# Fitting a minibinder to 6,7-dimethyl-8-ribityllumazine synthase

This site on 6,7-dimethyl-8-ribityllumazine synthase mixes oily and charged chemistry. Its helices and neighbouring loop present leucine and isoleucine alongside glutamate, arginine and lysine. A binder has to cover nonpolar surface without stranding charges away from water or a partner.

Target sequence: MQIYEGKLTAEGLRFGIVASRFNHALVDRLVEGAIDCIVRHGGREEDITLVRVPGSWEIPVAAGELARKEDIDAVIAIGVLIRGATPHFDYIASEVSKGLANLSLELRKPITFGVITADTLEQAIERAGTKHGNKGWEAALSAIEMANLFKSLR

Starting minibinder, 64 residues: GVEITAYPREDEKGIYAKLTIYYKVDGVERSITVRGYFDDEEEMEEEVADYLDFVLDVLIEQYQ

Every structure and binding outcome described here comes from computational prediction rather than measurement. Each trial edits the working design, meaning the best binder so far, and is compared with it. Edited residues always belong to the binder.

## Trial 1

Problem: Arg9, on the first strand, has no steady target contact, while Arg35, on the third, grazes target Gly129, Thr130 and Gly133. Does Arg9→Met + Arg35→Ala make the binder stick better?

Solution: No, predicted binding stays roughly where it was, and the edits are not kept. Neither new residue holds a contact. Binder Tyr37 leaves target His132, and binder Asp39 loses its salt bridge to target Arg40, so these contacts appear dispensable here.

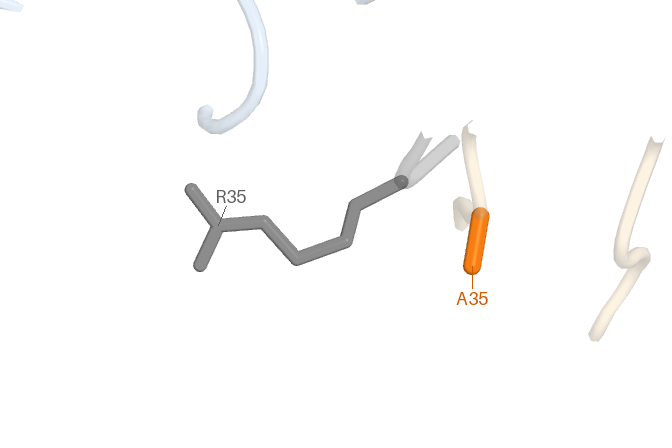
Arg35→Ala is shown with the old side chain gray and the new one orange; target residues, blue in close-ups, are too distant to appear here. These views use one predicted model apiece and draw its polar contacts as dashes; the description keeps to bonds found in a majority of the models.

## Trial 2

Problem: Neither Ser31, on the third strand, nor Glu41, on the helix, steadily touches the target. Is the Ser31→Lys + Glu41→Lys variant better, worse or the same as the working design?

Solution: Better, by prediction, and it becomes the working design. Lys31 brushes target Glu122 and Glu126, while Lys41 makes no lasting contact. Binder Val55 stops packing against target Ile125, and binder Tyr63 loses its hydrogen bond to target Glu122. Positive charge near the glutamates may help, but the two edits cannot be separated.

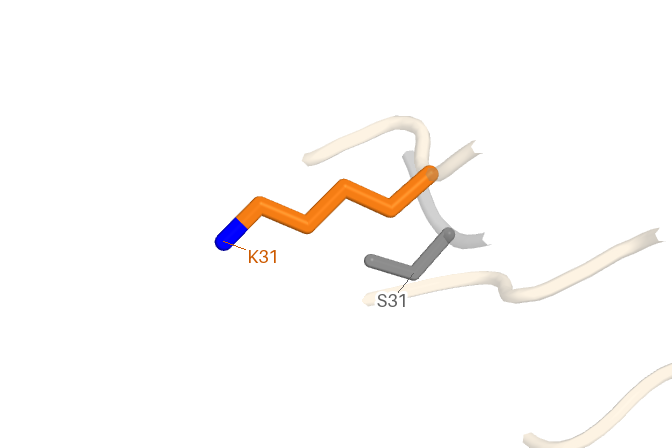
Ser31→Lys, with no target residue near enough to draw.

## Trial 3

Problem: On the helix, Asp50 grazes target Arg29, and Val58 rests against target Leu121 and Ile125. Does Asp50→Ala + Val58→Asp leave binding intact?

Solution: No, it severely impairs predicted binding and is discarded. No reliable bound arrangement emerges. Pressing a carboxylate against oily side chains probably costs too much in lost hydration, although the edit at position 50 may contribute.

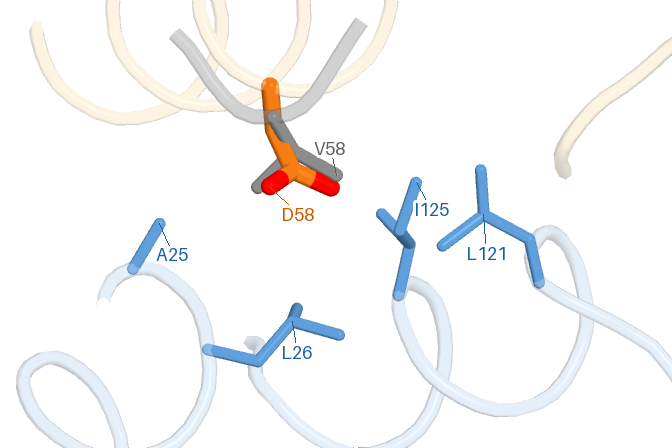
Val58→Asp beside target Ala25, Leu26, Leu121 and Ile125.

## Trial 4

Problem: Phe38, on the third strand, lightly touches target Thr130 and Lys131. Does Phe38→Ile strengthen binding?

Solution: No, it makes predicted binding worse, so Phe38 stays. Isoleucine keeps no steady target contact. The longer aromatic side chain may reach the target loop or support the strand in a way isoleucine cannot.

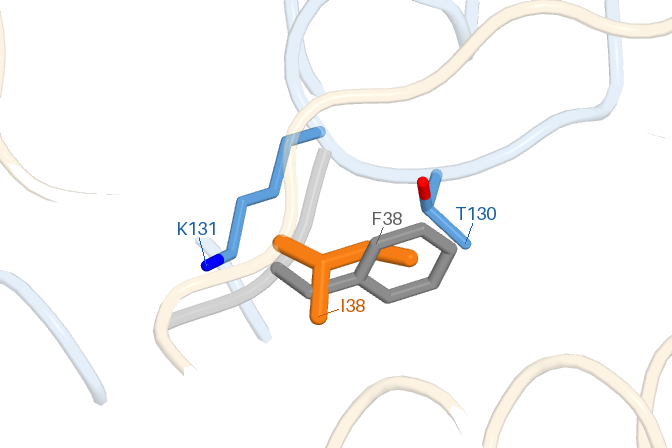
Phe38→Ile beside target Thr130 and Lys131.

## Trial 5

Problem: Leu59, on the helix, just reaches target Ile125. Is the Leu59→Ile variant better, worse or the same?

Solution: About the same in the prediction, and Leu59 is retained. Isoleucine has no lasting target contact, which suggests that the light touch matters little when the side chain remains similarly hydrophobic.

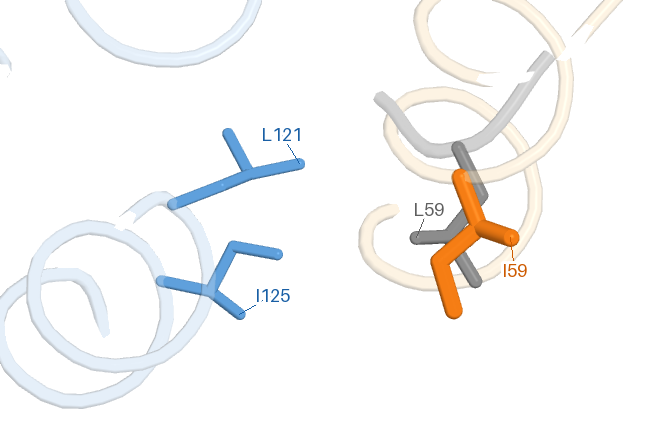
Leu59→Ile near target Leu121 and Ile125.

## Trial 6

Problem: Tyr51, on the helix, lies against target Arg29 and Gly129 and hydrogen-bonds to the backbone of target Ile125. Does binding survive Tyr51→Gln?

Solution: No, predicted binding is far worse, and Tyr51 stays. The binder can no longer be placed with confidence. Glutamine can form hydrogen bonds, but it probably lacks the reach and broad, rigid face that let tyrosine bond and pack at once.

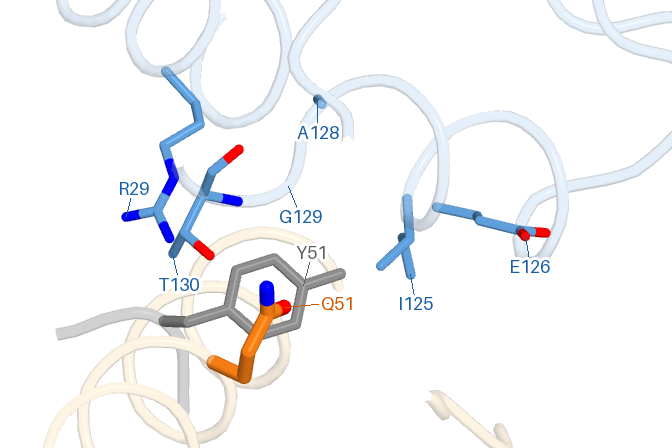
Tyr51→Gln among target residues including Arg29, Ile125 and Gly129.

## Trial 7

Problem: Leu59 makes only glancing contact with target Ile125. Does Leu59→Asn give the binder a better grip?

Solution: No, modelled binding worsens, and the edit is dropped. Asn59 grazes target Leu121 and Ile125, while binder Tyr23 loses its hydrogen bond to target Glu122. Since isoleucine is tolerated, a nonpolar residue here may help hold neighbouring binder side chains in place.

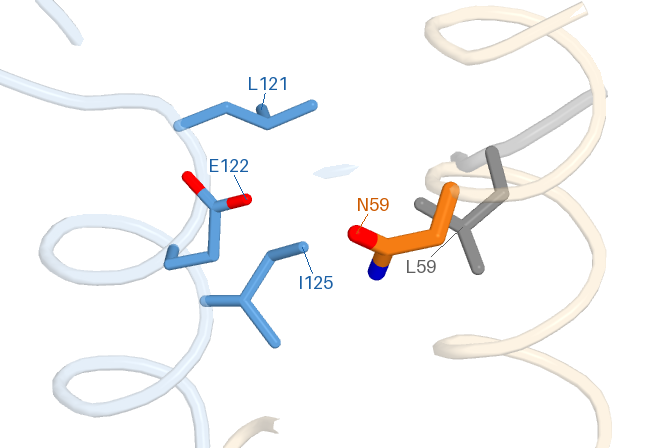
Leu59→Asn near target Leu121, Glu122 and Ile125.

## Trial 8

Problem: Asp39, in a loop, forms salt bridges with target Arg40 and Lys131, and Leu59 brushes target Ile125. How does Asp39→Asn + Leu59→Lys compare with the working design?

Solution: It is predicted to bind worse and is set aside. Neutral Asn39 merely skims target Lys131, while Lys59 gains a salt bridge to target Glu122. That new pair apparently cannot repay the loss of the loop's charge, the nonpolar leucine, or both.

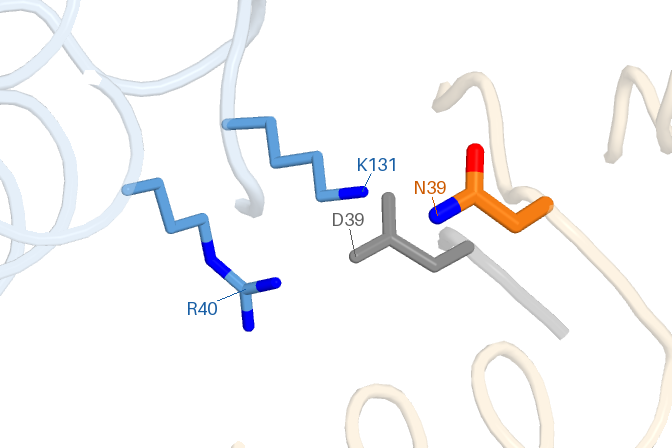
Asp39→Asn beside target Arg40 and Lys131.

## Trial 9

Problem: On the third strand, Ile32 nestles against target Glu122, Ile125 and Glu126, and Phe38 grazes target Thr130 and Lys131. Does Ile32→Lys + Phe38→Asp leave binding intact?

Solution: No, computed binding falls sharply, and neither edit is kept. The complex has no dependable predicted geometry. Although both new charges look complementary to nearby target residues, lysine may be a poor cover for target Ile125, and losing Phe38 is already unfavorable in trial 4.

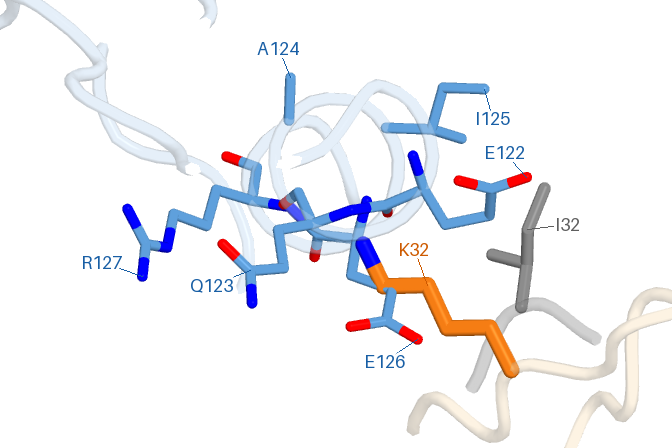
Ile32→Lys, laid onto the earlier design's pose, with target residues Glu122 through Arg127.

## Trial 10

Problem: Lys31 skims target Glu122 and Glu126, while Tyr51 contacts target Arg29, Gly129 and the Ile125 backbone. Does Lys31→Arg + Tyr51→Lys make the binder stick better?

Solution: No, predicted binding becomes much worse, and the working design stands. No trustworthy placement is found. The first edit preserves charge, so losing tyrosine is the likelier cause, in keeping with trial 6, though this pair does not isolate it.

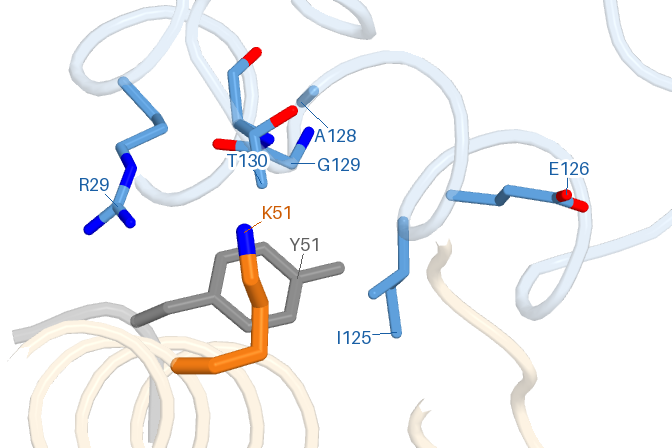
Tyr51→Lys among target residues including Arg29, Ile125 and Gly129.

## Trial 11

Problem: Lys13, in a loop, has no steady target contact, whereas Ile32 sits against target Glu122, Ile125 and Glu126. Is Lys13→Arg + Ile32→Leu better, worse or the same?

Solution: Worse, as modelled, so the pair is rejected. Leu32 keeps target Glu122 and Ile125 but loses Glu126. Isoleucine branches close to the backbone and favors strands, so its shape may fit better, though both edits could contribute.

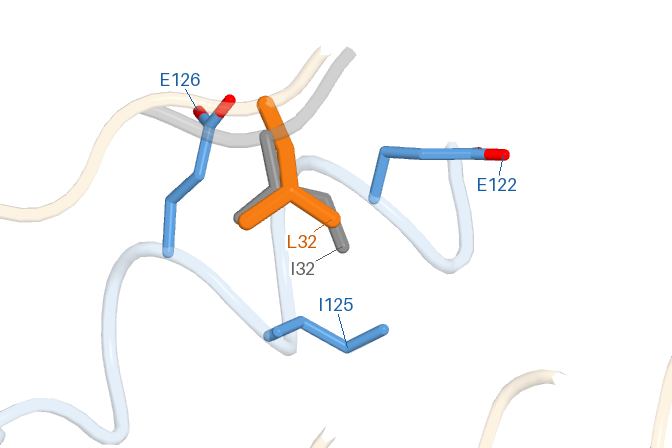
Ile32→Leu beside target Glu122, Ile125 and Glu126.

## Trial 12

Problem: Gln62, near the end of the helix, leans on target Leu121. Does Gln62→Tyr preserve binding?

Solution: Yes, and it improves predicted binding, so Tyr62 joins the working design. It also rests on target Leu121, and binder Glu61 now packs against target His24. An aromatic ring plausibly covers leucine better than a polar amide does.

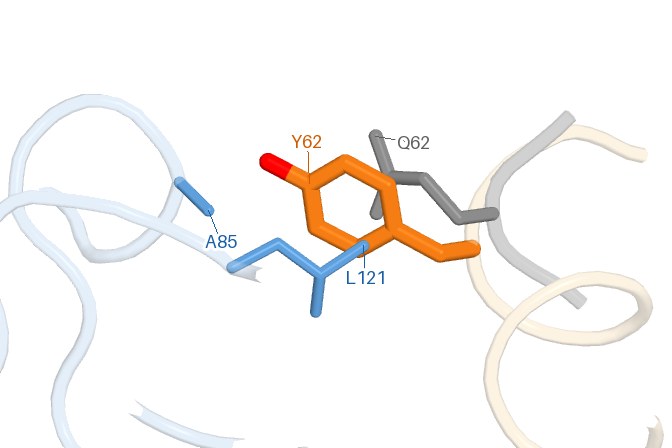
Gln62→Tyr beside target Ala85 and Leu121.

## Trial 13

Problem: On the third strand, Arg30 packs against target Glu122 and forms a salt bridge with it, while Val34 meets target Glu126. Does Arg30→Lys + Val34→Leu tighten binding?

Solution: No, predicted binding hardly moves, and the edits are not adopted. Lys30 keeps the packing without the bridge, Leu34 shifts to target Gly129, and binder Asp50 gains a salt bridge to target Arg29. Gains and losses may roughly cancel.

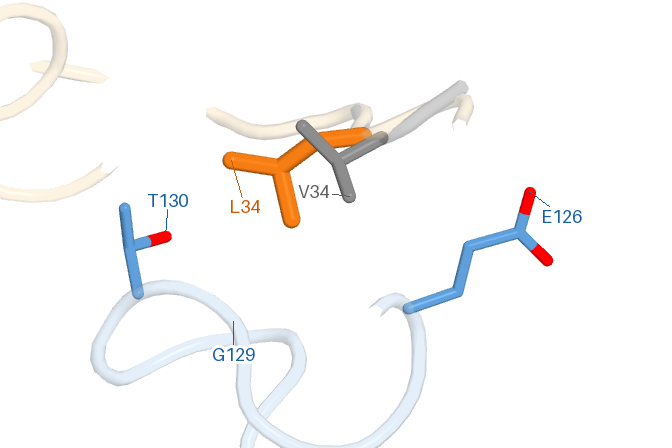
Val34→Leu beside target Glu126, Gly129 and Thr130.

## Trial 14

Problem: Glu43, early in the helix, forms a salt bridge with target Lys131. Is Glu43→Trp better, worse or the same for binding?

Solution: Far worse, by prediction, so Glu43 remains. Tryptophan finds no steady contact, and binder Glu61 loses a hydrogen bond to target His24. The charge pair probably secures this end of the helix, which a bulky neutral ring cannot do.

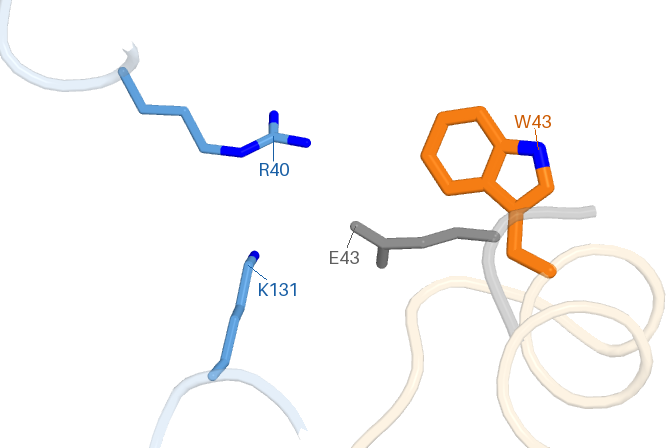
Glu43→Trp near target Arg40 and Lys131.

## Trial 15

Problem: Neither Pro8, on the first strand, nor loop residue Lys13 steadily contacts the target. Does Pro8→Ile + Lys13→Arg leave binding intact?

Solution: Yes, and modelled binding improves, so both edits carry forward. Neither new residue engages the target, and packing is lost between binder Ile32 and target Glu126 and between binder Glu61 and target His24. The contacts do not explain the gain. Replacing proline might regularize the strand, but that edit is not tested alone.

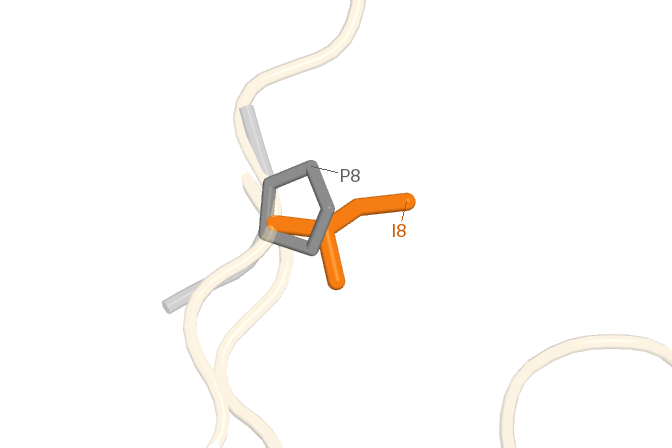
Pro8→Ile, with no target residue close enough to show.

## Trial 16

Problem: Thr33, on the third strand, makes a backbone hydrogen bond to target Glu126. Phe54, on the helix, covers target Leu26, Arg29 and Ala128. Does Thr33→His + Phe54→Leu improve binding?

Solution: No, it makes predicted binding far worse, and both edits are dropped. His33 retains the backbone bond. Leu54 touches target Ala25 and Arg29 but misses Leu26 and Ala128, while binder Phe38 gains packing against target Thr130. The missing ring is a plausible cause, though histidine may share responsibility.

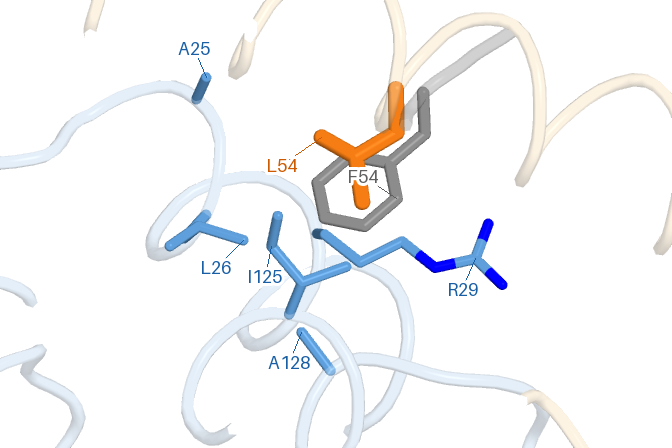
Phe54→Leu among target Ala25, Leu26, Arg29, Ile125 and Ala128.

## Trial 17

Problem: Tyr23, on the second strand, packs against and hydrogen-bonds to target Glu122, while Lys31 brushes target Glu122 and Glu126. Is Tyr23→Gly + Lys31→Glu better, worse or the same?

Solution: Much worse in the prediction, leaving the working design unchanged. Gly23 has no steady contact, Glu31 grazes the same glutamates, and binder Ile32 regains target Glu126. Lost tyrosine contacts, a looser strand and repulsion between acids could each contribute.

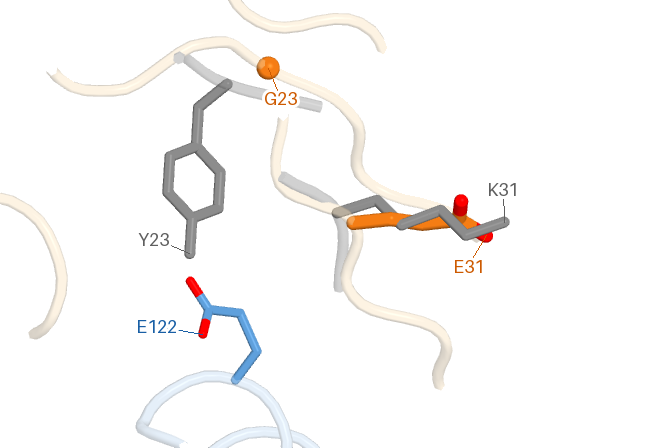
Tyr23→Gly + Lys31→Glu near target Glu122.

## Trial 18

Problem: Gly36, on the third strand, lightly touches target Thr130. Does binding hold up under Gly36→Ala?

Solution: Yes, and it is predicted to improve, so Ala36 enters the working design. It still only grazes target Thr130, but binder Val34 gains packing against target Glu126. Alanine restricts the backbone more than glycine does and may steady the strand.

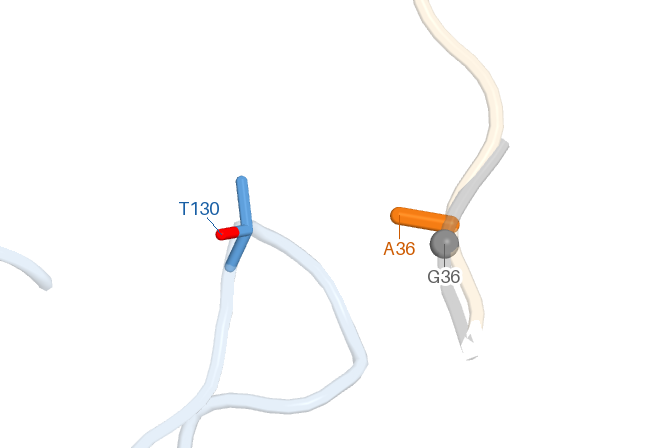
Gly36→Ala beside target Thr130.

## Trial 19

Problem: Asp50, on the helix, just reaches target Arg29. Does Asp50→Trp make the binder stick better?

Solution: No, computed binding is far worse, and Asp50 stays. Trp50 lies against target Arg29, and binder Glu61 gains packing with target His24. However, binder Arg30 and Val34 stop packing against target Glu122 and Glu126, respectively. The large ring may shift the binder, and losing an acid near arginine may also hurt.

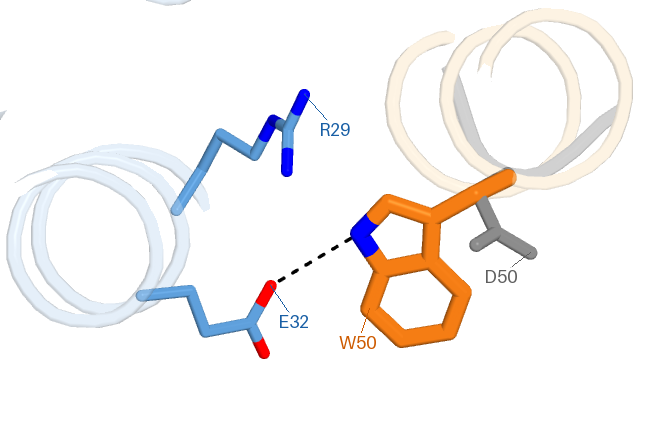
Asp50→Trp beside target Arg29 and Glu32.

## The resulting design and what the target wants

The best design overall comes from trial 18 and carries Pro8→Ile + Lys13→Arg + Ser31→Lys + Gly36→Ala + Glu41→Lys + Gln62→Tyr. It is predicted to bind far better than the start, with a confidently modelled interface.

Final sequence: GVEITAYIREDERGIYAKLTIYYKVDGVERKITVRAYFDDKEEMEEEVADYLDFVLDVLIEYYQ

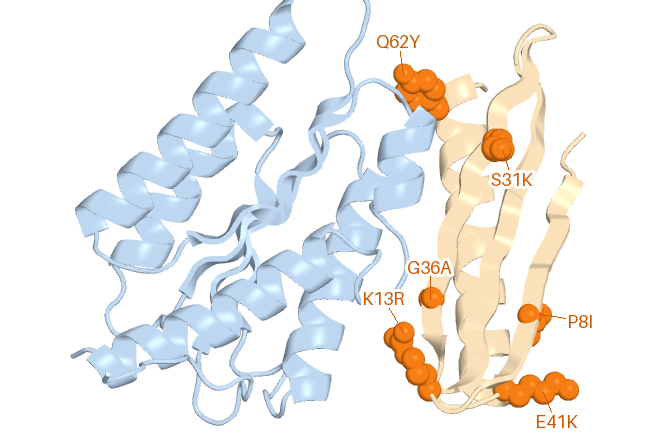
The whole final complex, with the target pale blue, the binder pale orange and side chains that differ from the start as orange spheres.

The predictions favor a binder helix with a nonpolar, aromatic face. Tyr51 packs against target Arg29 and Gly129 while bonding to the target Ile125 backbone. Binder Phe54 and Val58 together cover target Ala25, Leu26, Leu121, Ile125 and Ala128, and binder Tyr62 and Tyr63 rest on target Leu121. On the binder's third strand, the favored residues are branched Ile32, alanine at 36 and aromatic Phe38, with Thr33 supplying a backbone hydrogen bond.

Around this core, the predictions favor polar partners: binder Tyr23 and a basic residue at 30 facing target Glu122, and binder Glu43 facing target Arg40 and Lys131. They disfavor trading Tyr51 for a flexible polar residue, making position 59 polar, or replacing the acids at 43 and 50 with tryptophan. Paired edits also suggest, less certainly, avoiding charge at 32 and 58, an acid at 31, and smaller side chains at 23 and 54.